Biochemist: The target is a phosphoribosyltransferase domain-containing protein from Gluconobacter: MVCVSCEARPPVWSQARAAFEYDEWSRKLILPLKYADRTENARVLAKFMITAGHDILQDADIIVPVPLHRRKLWSRRYNQAALLGRLIAKKSGKAFVPDALQRTRSTQPLARLSPKERLEQVEGVFCVRSRSAPHMRGRNIVLVDDVLTTGVTATYCAKALLEIGASSVNILVAARAGNADEDDHSFLKE

The starting minibinder has 66 residues: QPDEDERDIILMFIILGYLIEELIKASARGGGSKKTKRKMKKIMKIIAKVVDVIIETLEELAEEDD

Computed backbone of the complex, before any changes:
Amino acid sequence: MVCVSCEARPPVWSQARAAFEYDEWSRKLILPLKYADRTENARVLAKFMITAGHDILQDADIIVPVPLHRRKLWSRRYNQAALLGRLIAKKSGKAFVPDALQRTRSTQPLARLSPKERLEQVEGVFCVRSRSAPHMRGRNIVLVDDVLTTGVTATYCAKALLEIGASSVNILVAARAGNADEDDHSFLKE
Amino acid sequence: QPDEDERDIILMFIILGYLIEELIKASARGGGSKKTKRKMKKIMKIIAKVVDVIIETLEELAEEDD
Repeated sequence: MVCVSCEARPPVWSQARAAFEYDEWSRKLILPLKYADRTENARVLAKFMITAGHDILQDADIIVPVPLHRRKLWSRRYNQAALLGRLIAKKSGKAFVPDALQRTRSTQPLARLSPKERLEQVEGVFCVRSRSAPHMRGRNIVLVDDVLTTGVTATYCAKALLEIGASSVNILVAARAGNADEDDHSFLKE
Repeated sequence: QPDEDERDIILMFIILGYLIEELIKASARGGGSKKTKRKMKKIMKIIAKVVDVIIETLEELAEEDD
């Protein structure tokens, strides 16, 4: 039983759920929600997310939002992930830790970074705040964001949470962006 | 907060009406094509999600009145 071929990288996060696929139709649905009344839009969107993520929310201990994004499909007037996370946590009866994660930046000049490190500077690197880390250990965490694209941001956030001792990390987003007809990556399941 | 839930339901019915209209347009214009059938399936899936959330919200409102 040689398991050298069994060194497959363990999944960073366990399961992902999205309320909508972000395509022509879901964009048209989401766009009016974006501009009407921010509070009403967030409440309705949170309801869709809770329905889509019912199974991962059932087992969750803590809801954590992805920190503020600079280049998102949605307007960056406030942290929409935190607003959605708060509403989901309230409705689901789960703890909410809005400042668990923070973005980090390299202090080195870009020229001294490897190609991988340069990508990380653009996509963002995250750490768990030291005062929040004890509350995360051994817990089942649901990470909330508004849009999932390549999953790079979600991966870095989940890695940070798992490294400090979280038992599991699941992903819950309002919309999955991308070309779903080309692959069956099923962000709703792993 | 019943008045917030009522507003949310109204918004969801507006969205539902829009989706039904788009489904009808897709059915009338391009029936039979693979692209049109895929579009109609996506719209129907979204409609089903909207209906589920409306029902859940209405059930919660009924429970709050008890």

How does it sit?

Structural biologist: All structures and binding effects here are computed, not measured. Two binder helices lie against the target. In the first, D5 and D8 meet a basic patch, target R43 and K47, while L11, M12 and I15 cover hydrophobic surface. The second runs from target W25 past F20 and F48 to K91.

Biochemist: In helix 2, K39 touches target W25, K42 pairs with target D23, and I46 contacts target F20. Does K39->S/K42->I/I46->L favour or disfavour binding?

Structural biologist: It favours predicted binding and becomes the current lead. S39 keeps its contact, I42 rests against target D23 and W25, and L46 reaches target F20, W25, S26 and L29. Broader nonpolar packing probably outweighs the lost salt bridge.

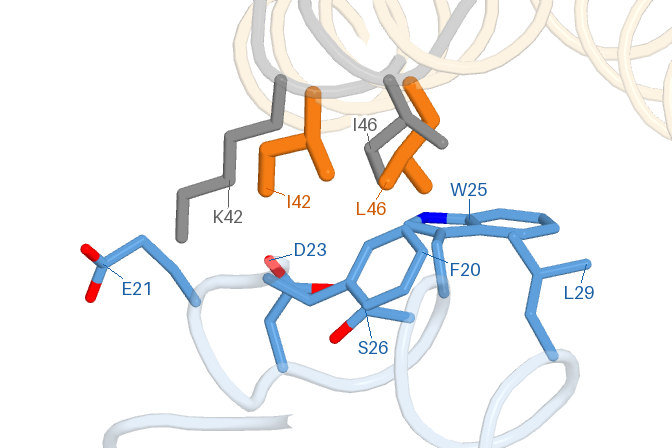
I46->L and K42->I near target F20, D23 and W25, with old side chains gray, new ones orange and target residues blue. The close-ups each come from a single predicted structure, whose polar contacts are dashed; some don't hold up in repeat predictions, and the text doesn't count them.

Biochemist: E22 and S39 touch target W25; V53 sits against target K47, F48 and T51. Is E22->F/S39->M/V53->W favourable or unfavourable?

Structural biologist: Strongly unfavourable in the prediction, with no reliable placement. Three larger side chains may crowd the interface.

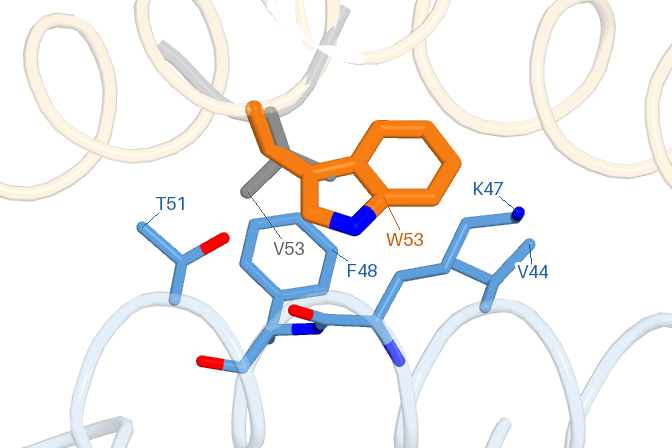
V53->W overlaid on the earlier pose, near target K47, F48 and T51.

Biochemist: Suppose someone swaps in Q1->S/V53->S, changing that valine and a loop residue without steady contacts. An upgrade?

Structural biologist: No, a large predicted downgrade, and the pose is uncertain. Losing valine's nonpolar packing seems the likelier cause.

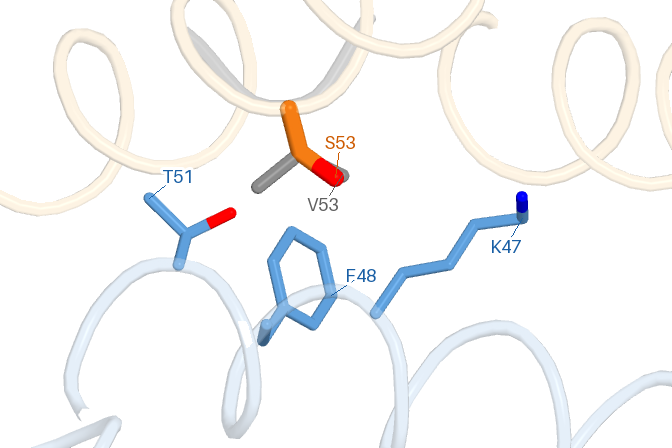
V53->S near target K47, F48 and T51.

Biochemist: E22 leans on target W25, and E56 hydrogen-bonds to target T51. Up, down or flat for E22->F/E56->I?

Structural biologist: Predicted binding goes sharply down, without a dependable pose. Isoleucine cannot make that hydrogen bond, and phenylalanine may fit poorly; either could be responsible.

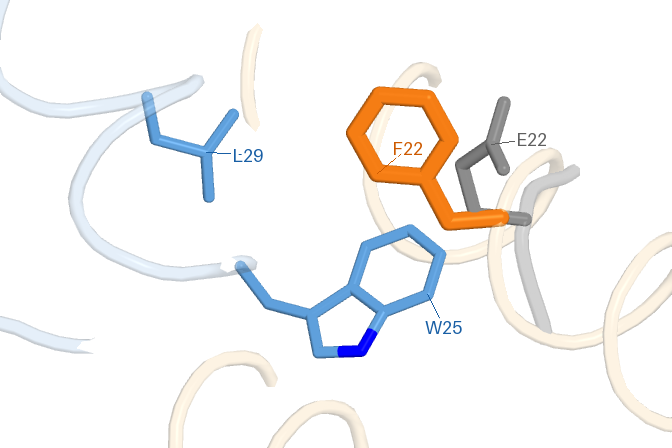
E22->F near target W25 and L29.

Biochemist: Of E21, E22 and loop residue G31, only E22 steadily touches the target, at W25. Does E21->R/E22->D/G31->S favour binding or disfavour it?

Structural biologist: Neither, by computation, so the current lead stays. D22 still reaches target W25, the other two remain unengaged, and binder Y18 loses target L29. The shorter acid seems tolerated.

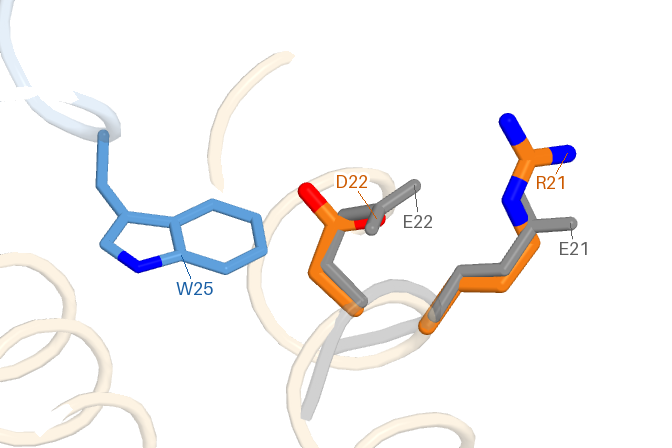
E22->D and E21->R with target W25.

Biochemist: E4 touches target R43, D8 pairs with it and contacts target V44 and K47, and E56 bonds to target T51. Is E4->D/D8->E/E56->S favourable?

Structural biologist: Very unfavourable, as modelled. D4 and E8 both form salt bridges, but S56 disengages, binder D5 loses target K47, and binder L46 loses target L29. Those losses may outweigh the new ion pairs.

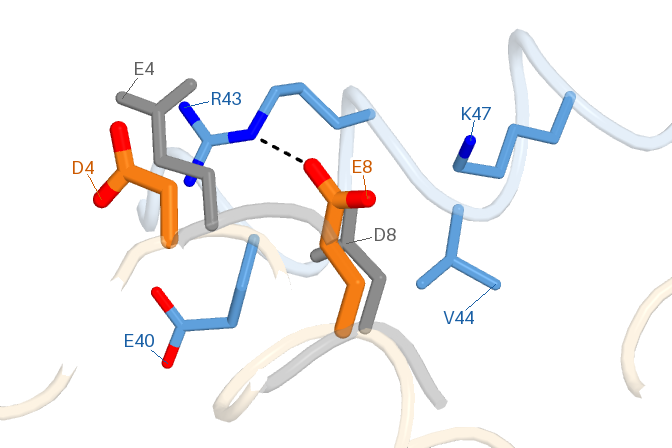
D8->E and E4->D near target R43, V44 and K47.

Biochemist: S39 touches target W25, while K49 bonds to the target's A19 backbone and lies against its F20. Would S39->V/K49->I be an upgrade?

Structural biologist: No, a steep computed downgrade, with no trustworthy pose. Isoleucine lacks lysine's hydrogen-bonding tip, which may matter, although valine could contribute.

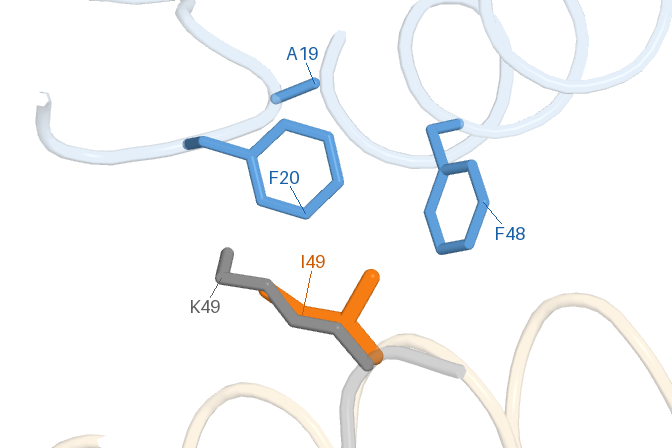
K49->I overlaid on the earlier pose, near target A19, F20 and F48.

Biochemist: E22 contacts target W25; E63, late in helix 2, has no steady partner. Up, down or flat for E22->D/E63->R?

Structural biologist: Up, in the prediction, making this candidate the current lead. D22 keeps target W25, R63 finds no partner, and several contacts with target L29 disappear. The contacts don't explain the gain.

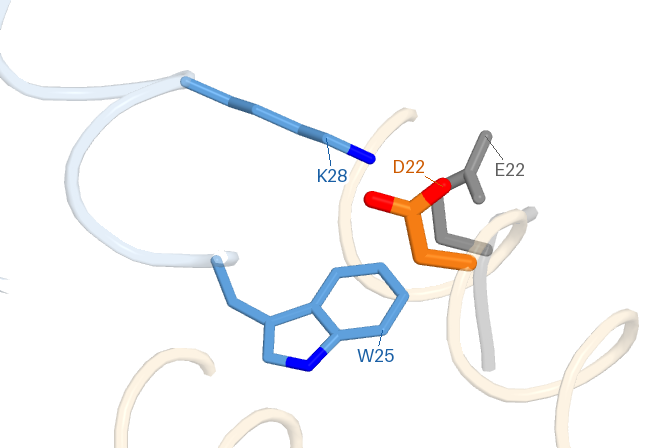
E22->D near target W25 and K28.

Biochemist: I43 touches target W25, K45 is unengaged, and K49 holds target A19 and F20. Does I43->L/K45->R/K49->Q favour binding?

Structural biologist: It is expected to disfavour it. Yet L43 and Q49 preserve those contacts, and R45 adds a salt bridge to target D23. The cause is unclear, but an extra ion pair evidently guarantees nothing.

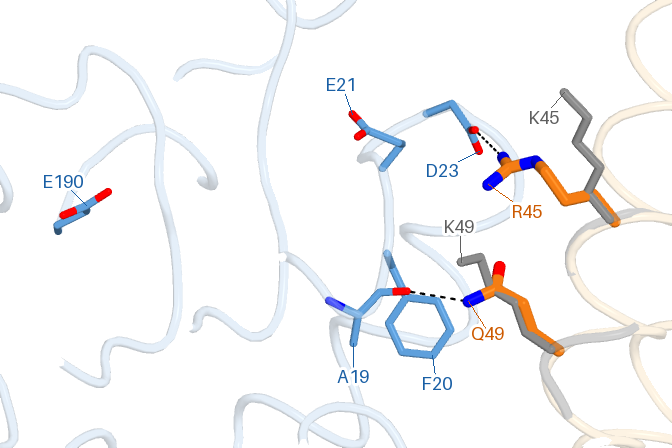
K49->Q and K45->R near target A19, F20 and D23.

Biochemist: With I43 against target W25 and E60 paired with target K91, is I43->V/E60->R favourable or unfavourable?

Structural biologist: Markedly unfavourable for modelled binding. V43 retains its contact, but R60 puts positive charge beside target K47 and K91. Repulsion probably replaces attraction.

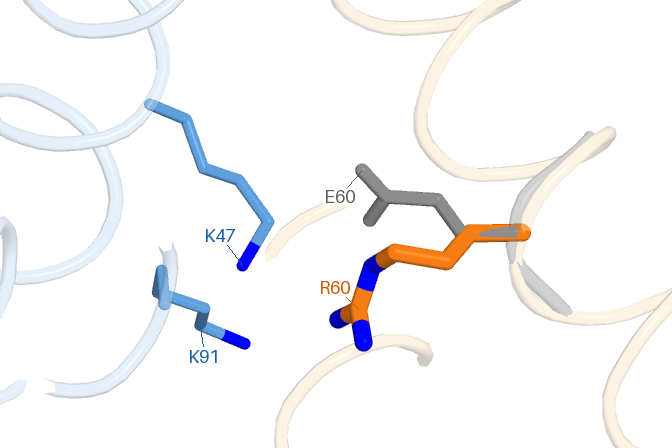
E60->R near target K47 and K91.

Biochemist: Suppose S39->H/I42->F/E60->Q replaces that same acid and two residues touching target W25. Is that an upgrade?

Structural biologist: No, a major predicted downgrade. Q60 loses the salt bridge. H39 touches target W25, but F42 shifts to target D23, and binder D22, I43 and L46 all lose the tryptophan. The larger rings may disrupt packing around it.

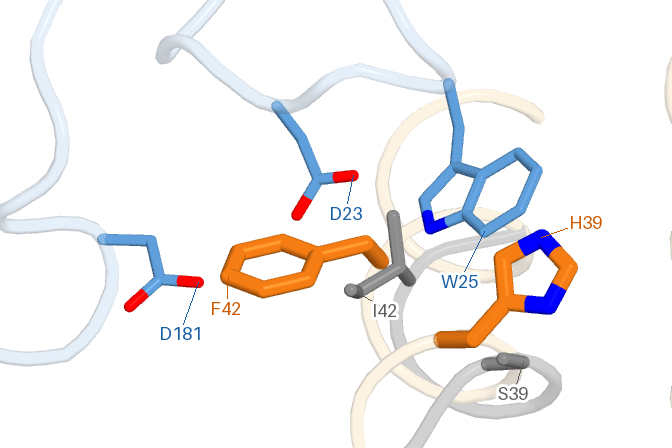
I42->F and S39->H near target D23, W25 and D181.

Biochemist: E56 touches and hydrogen-bonds to target T51; A62 has no regular contact. Up, down or flat for E56->Q/A62->E?

Structural biologist: Flat, as computed, so neither mutation is kept. Q56 preserves the hydrogen bond and E62 stays unengaged. Position 56 may need hydrogen bonding more than charge.

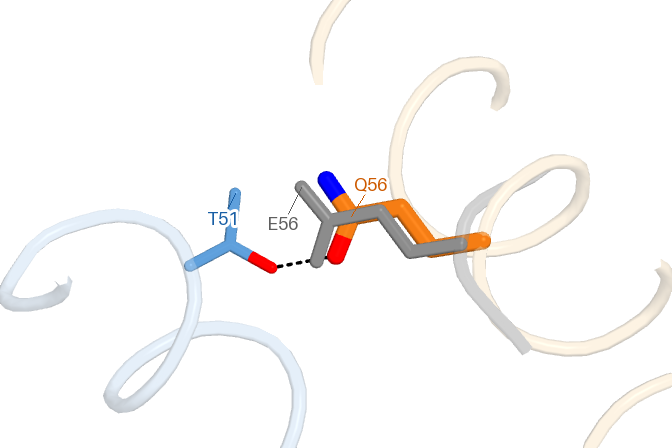
E56->Q beside target T51.

Biochemist: M12, in helix 1, nestles against target V44 and F48, while E6 and A62 lack steady partners. Does E6->I/M12->L/A62->K favour binding?

Structural biologist: It heavily disfavours predicted binding, leaving the placement unresolved. Branched leucine may fit less well than flexible methionine, though the other mutations cannot be excluded.

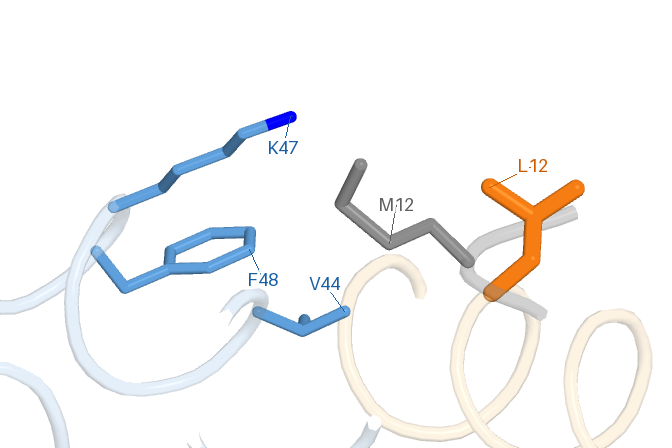
M12->L near target V44, K47 and F48.

Biochemist: A26, in helix 1, makes no lasting contact, and V50 touches target F48. Is A26->V/V50->T favourable or unfavourable?

Structural biologist: Favourable in the model, and it becomes the current lead. V26 reaches target W25, and T50 keeps target F48. Binder S39 gains a hydrogen bond to that tryptophan, so enclosing it more fully may explain the gain, though neither mutation appears alone.

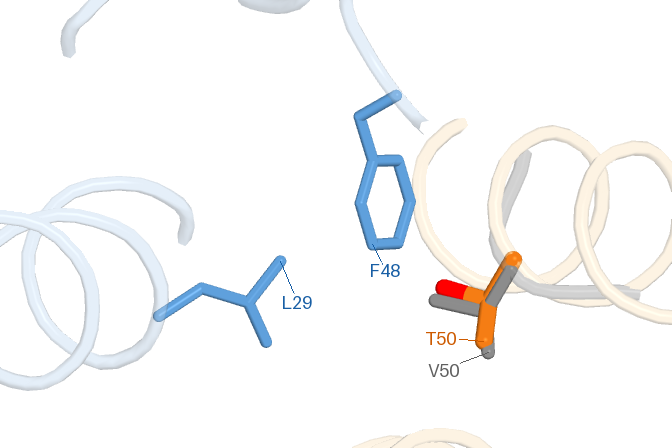
V50->T near target L29 and F48.

Biochemist: E4 touches target R43, D8 pairs with target R43 and K47, and V26 contacts target W25. Would E4->D/D8->N/V26->P be an upgrade?

Structural biologist: No, a severe predicted downgrade, without a credible pose. Asparagine removes the charge behind those salt bridges, and proline may distort helix 1.

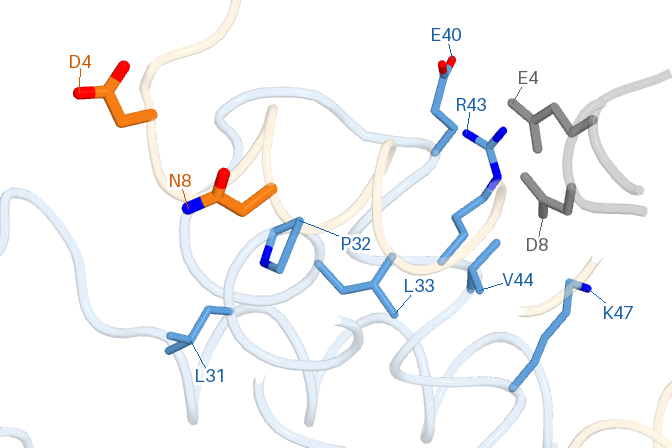
D8->N and E4->D overlaid on the earlier pose, near target R43, V44 and K47.

Biochemist: Which candidate comes out best?

Structural biologist: The one carrying E22->D/A26->V/K39->S/K42->I/I46->L/V50->T/E63->R, predicted to bind far better than the start, with a confidently modelled interface: QPDEDERDIILMFIILGYLIEDLIKVSARGGGSKKTKRSMKIIMKLIAKTVDVIIETLEELAREDD

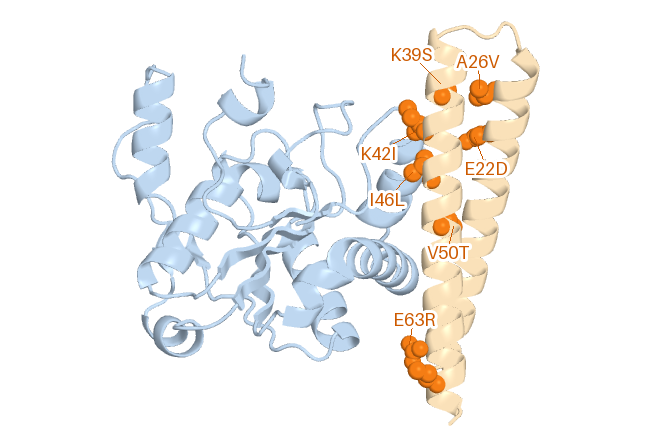
The final complex, with the target pale blue, the binder pale orange and mutated side chains as orange spheres.

Biochemist: What does this target want from a binder?

Structural biologist: The predictions favour surrounding target W25 with aliphatic side chains at binder 26, 42, 43 and 46, plus small polar S39 and D22. They favour acids at binder 5, 8 and 60, facing target R43, K47 and K91. Binder L11, M12, I15 and V53 supply nonpolar packing, and position 50 accommodates threonine. Lysine at 49 and glutamate or glutamine at 56 provide hydrogen bonds.

Because mutations come in groups, the warnings are tentative: avoid aromatic rings at binder 22, 39 and 42, much larger or smaller residues at 53, proline at 26, and removing the negative charge at 8 or 60.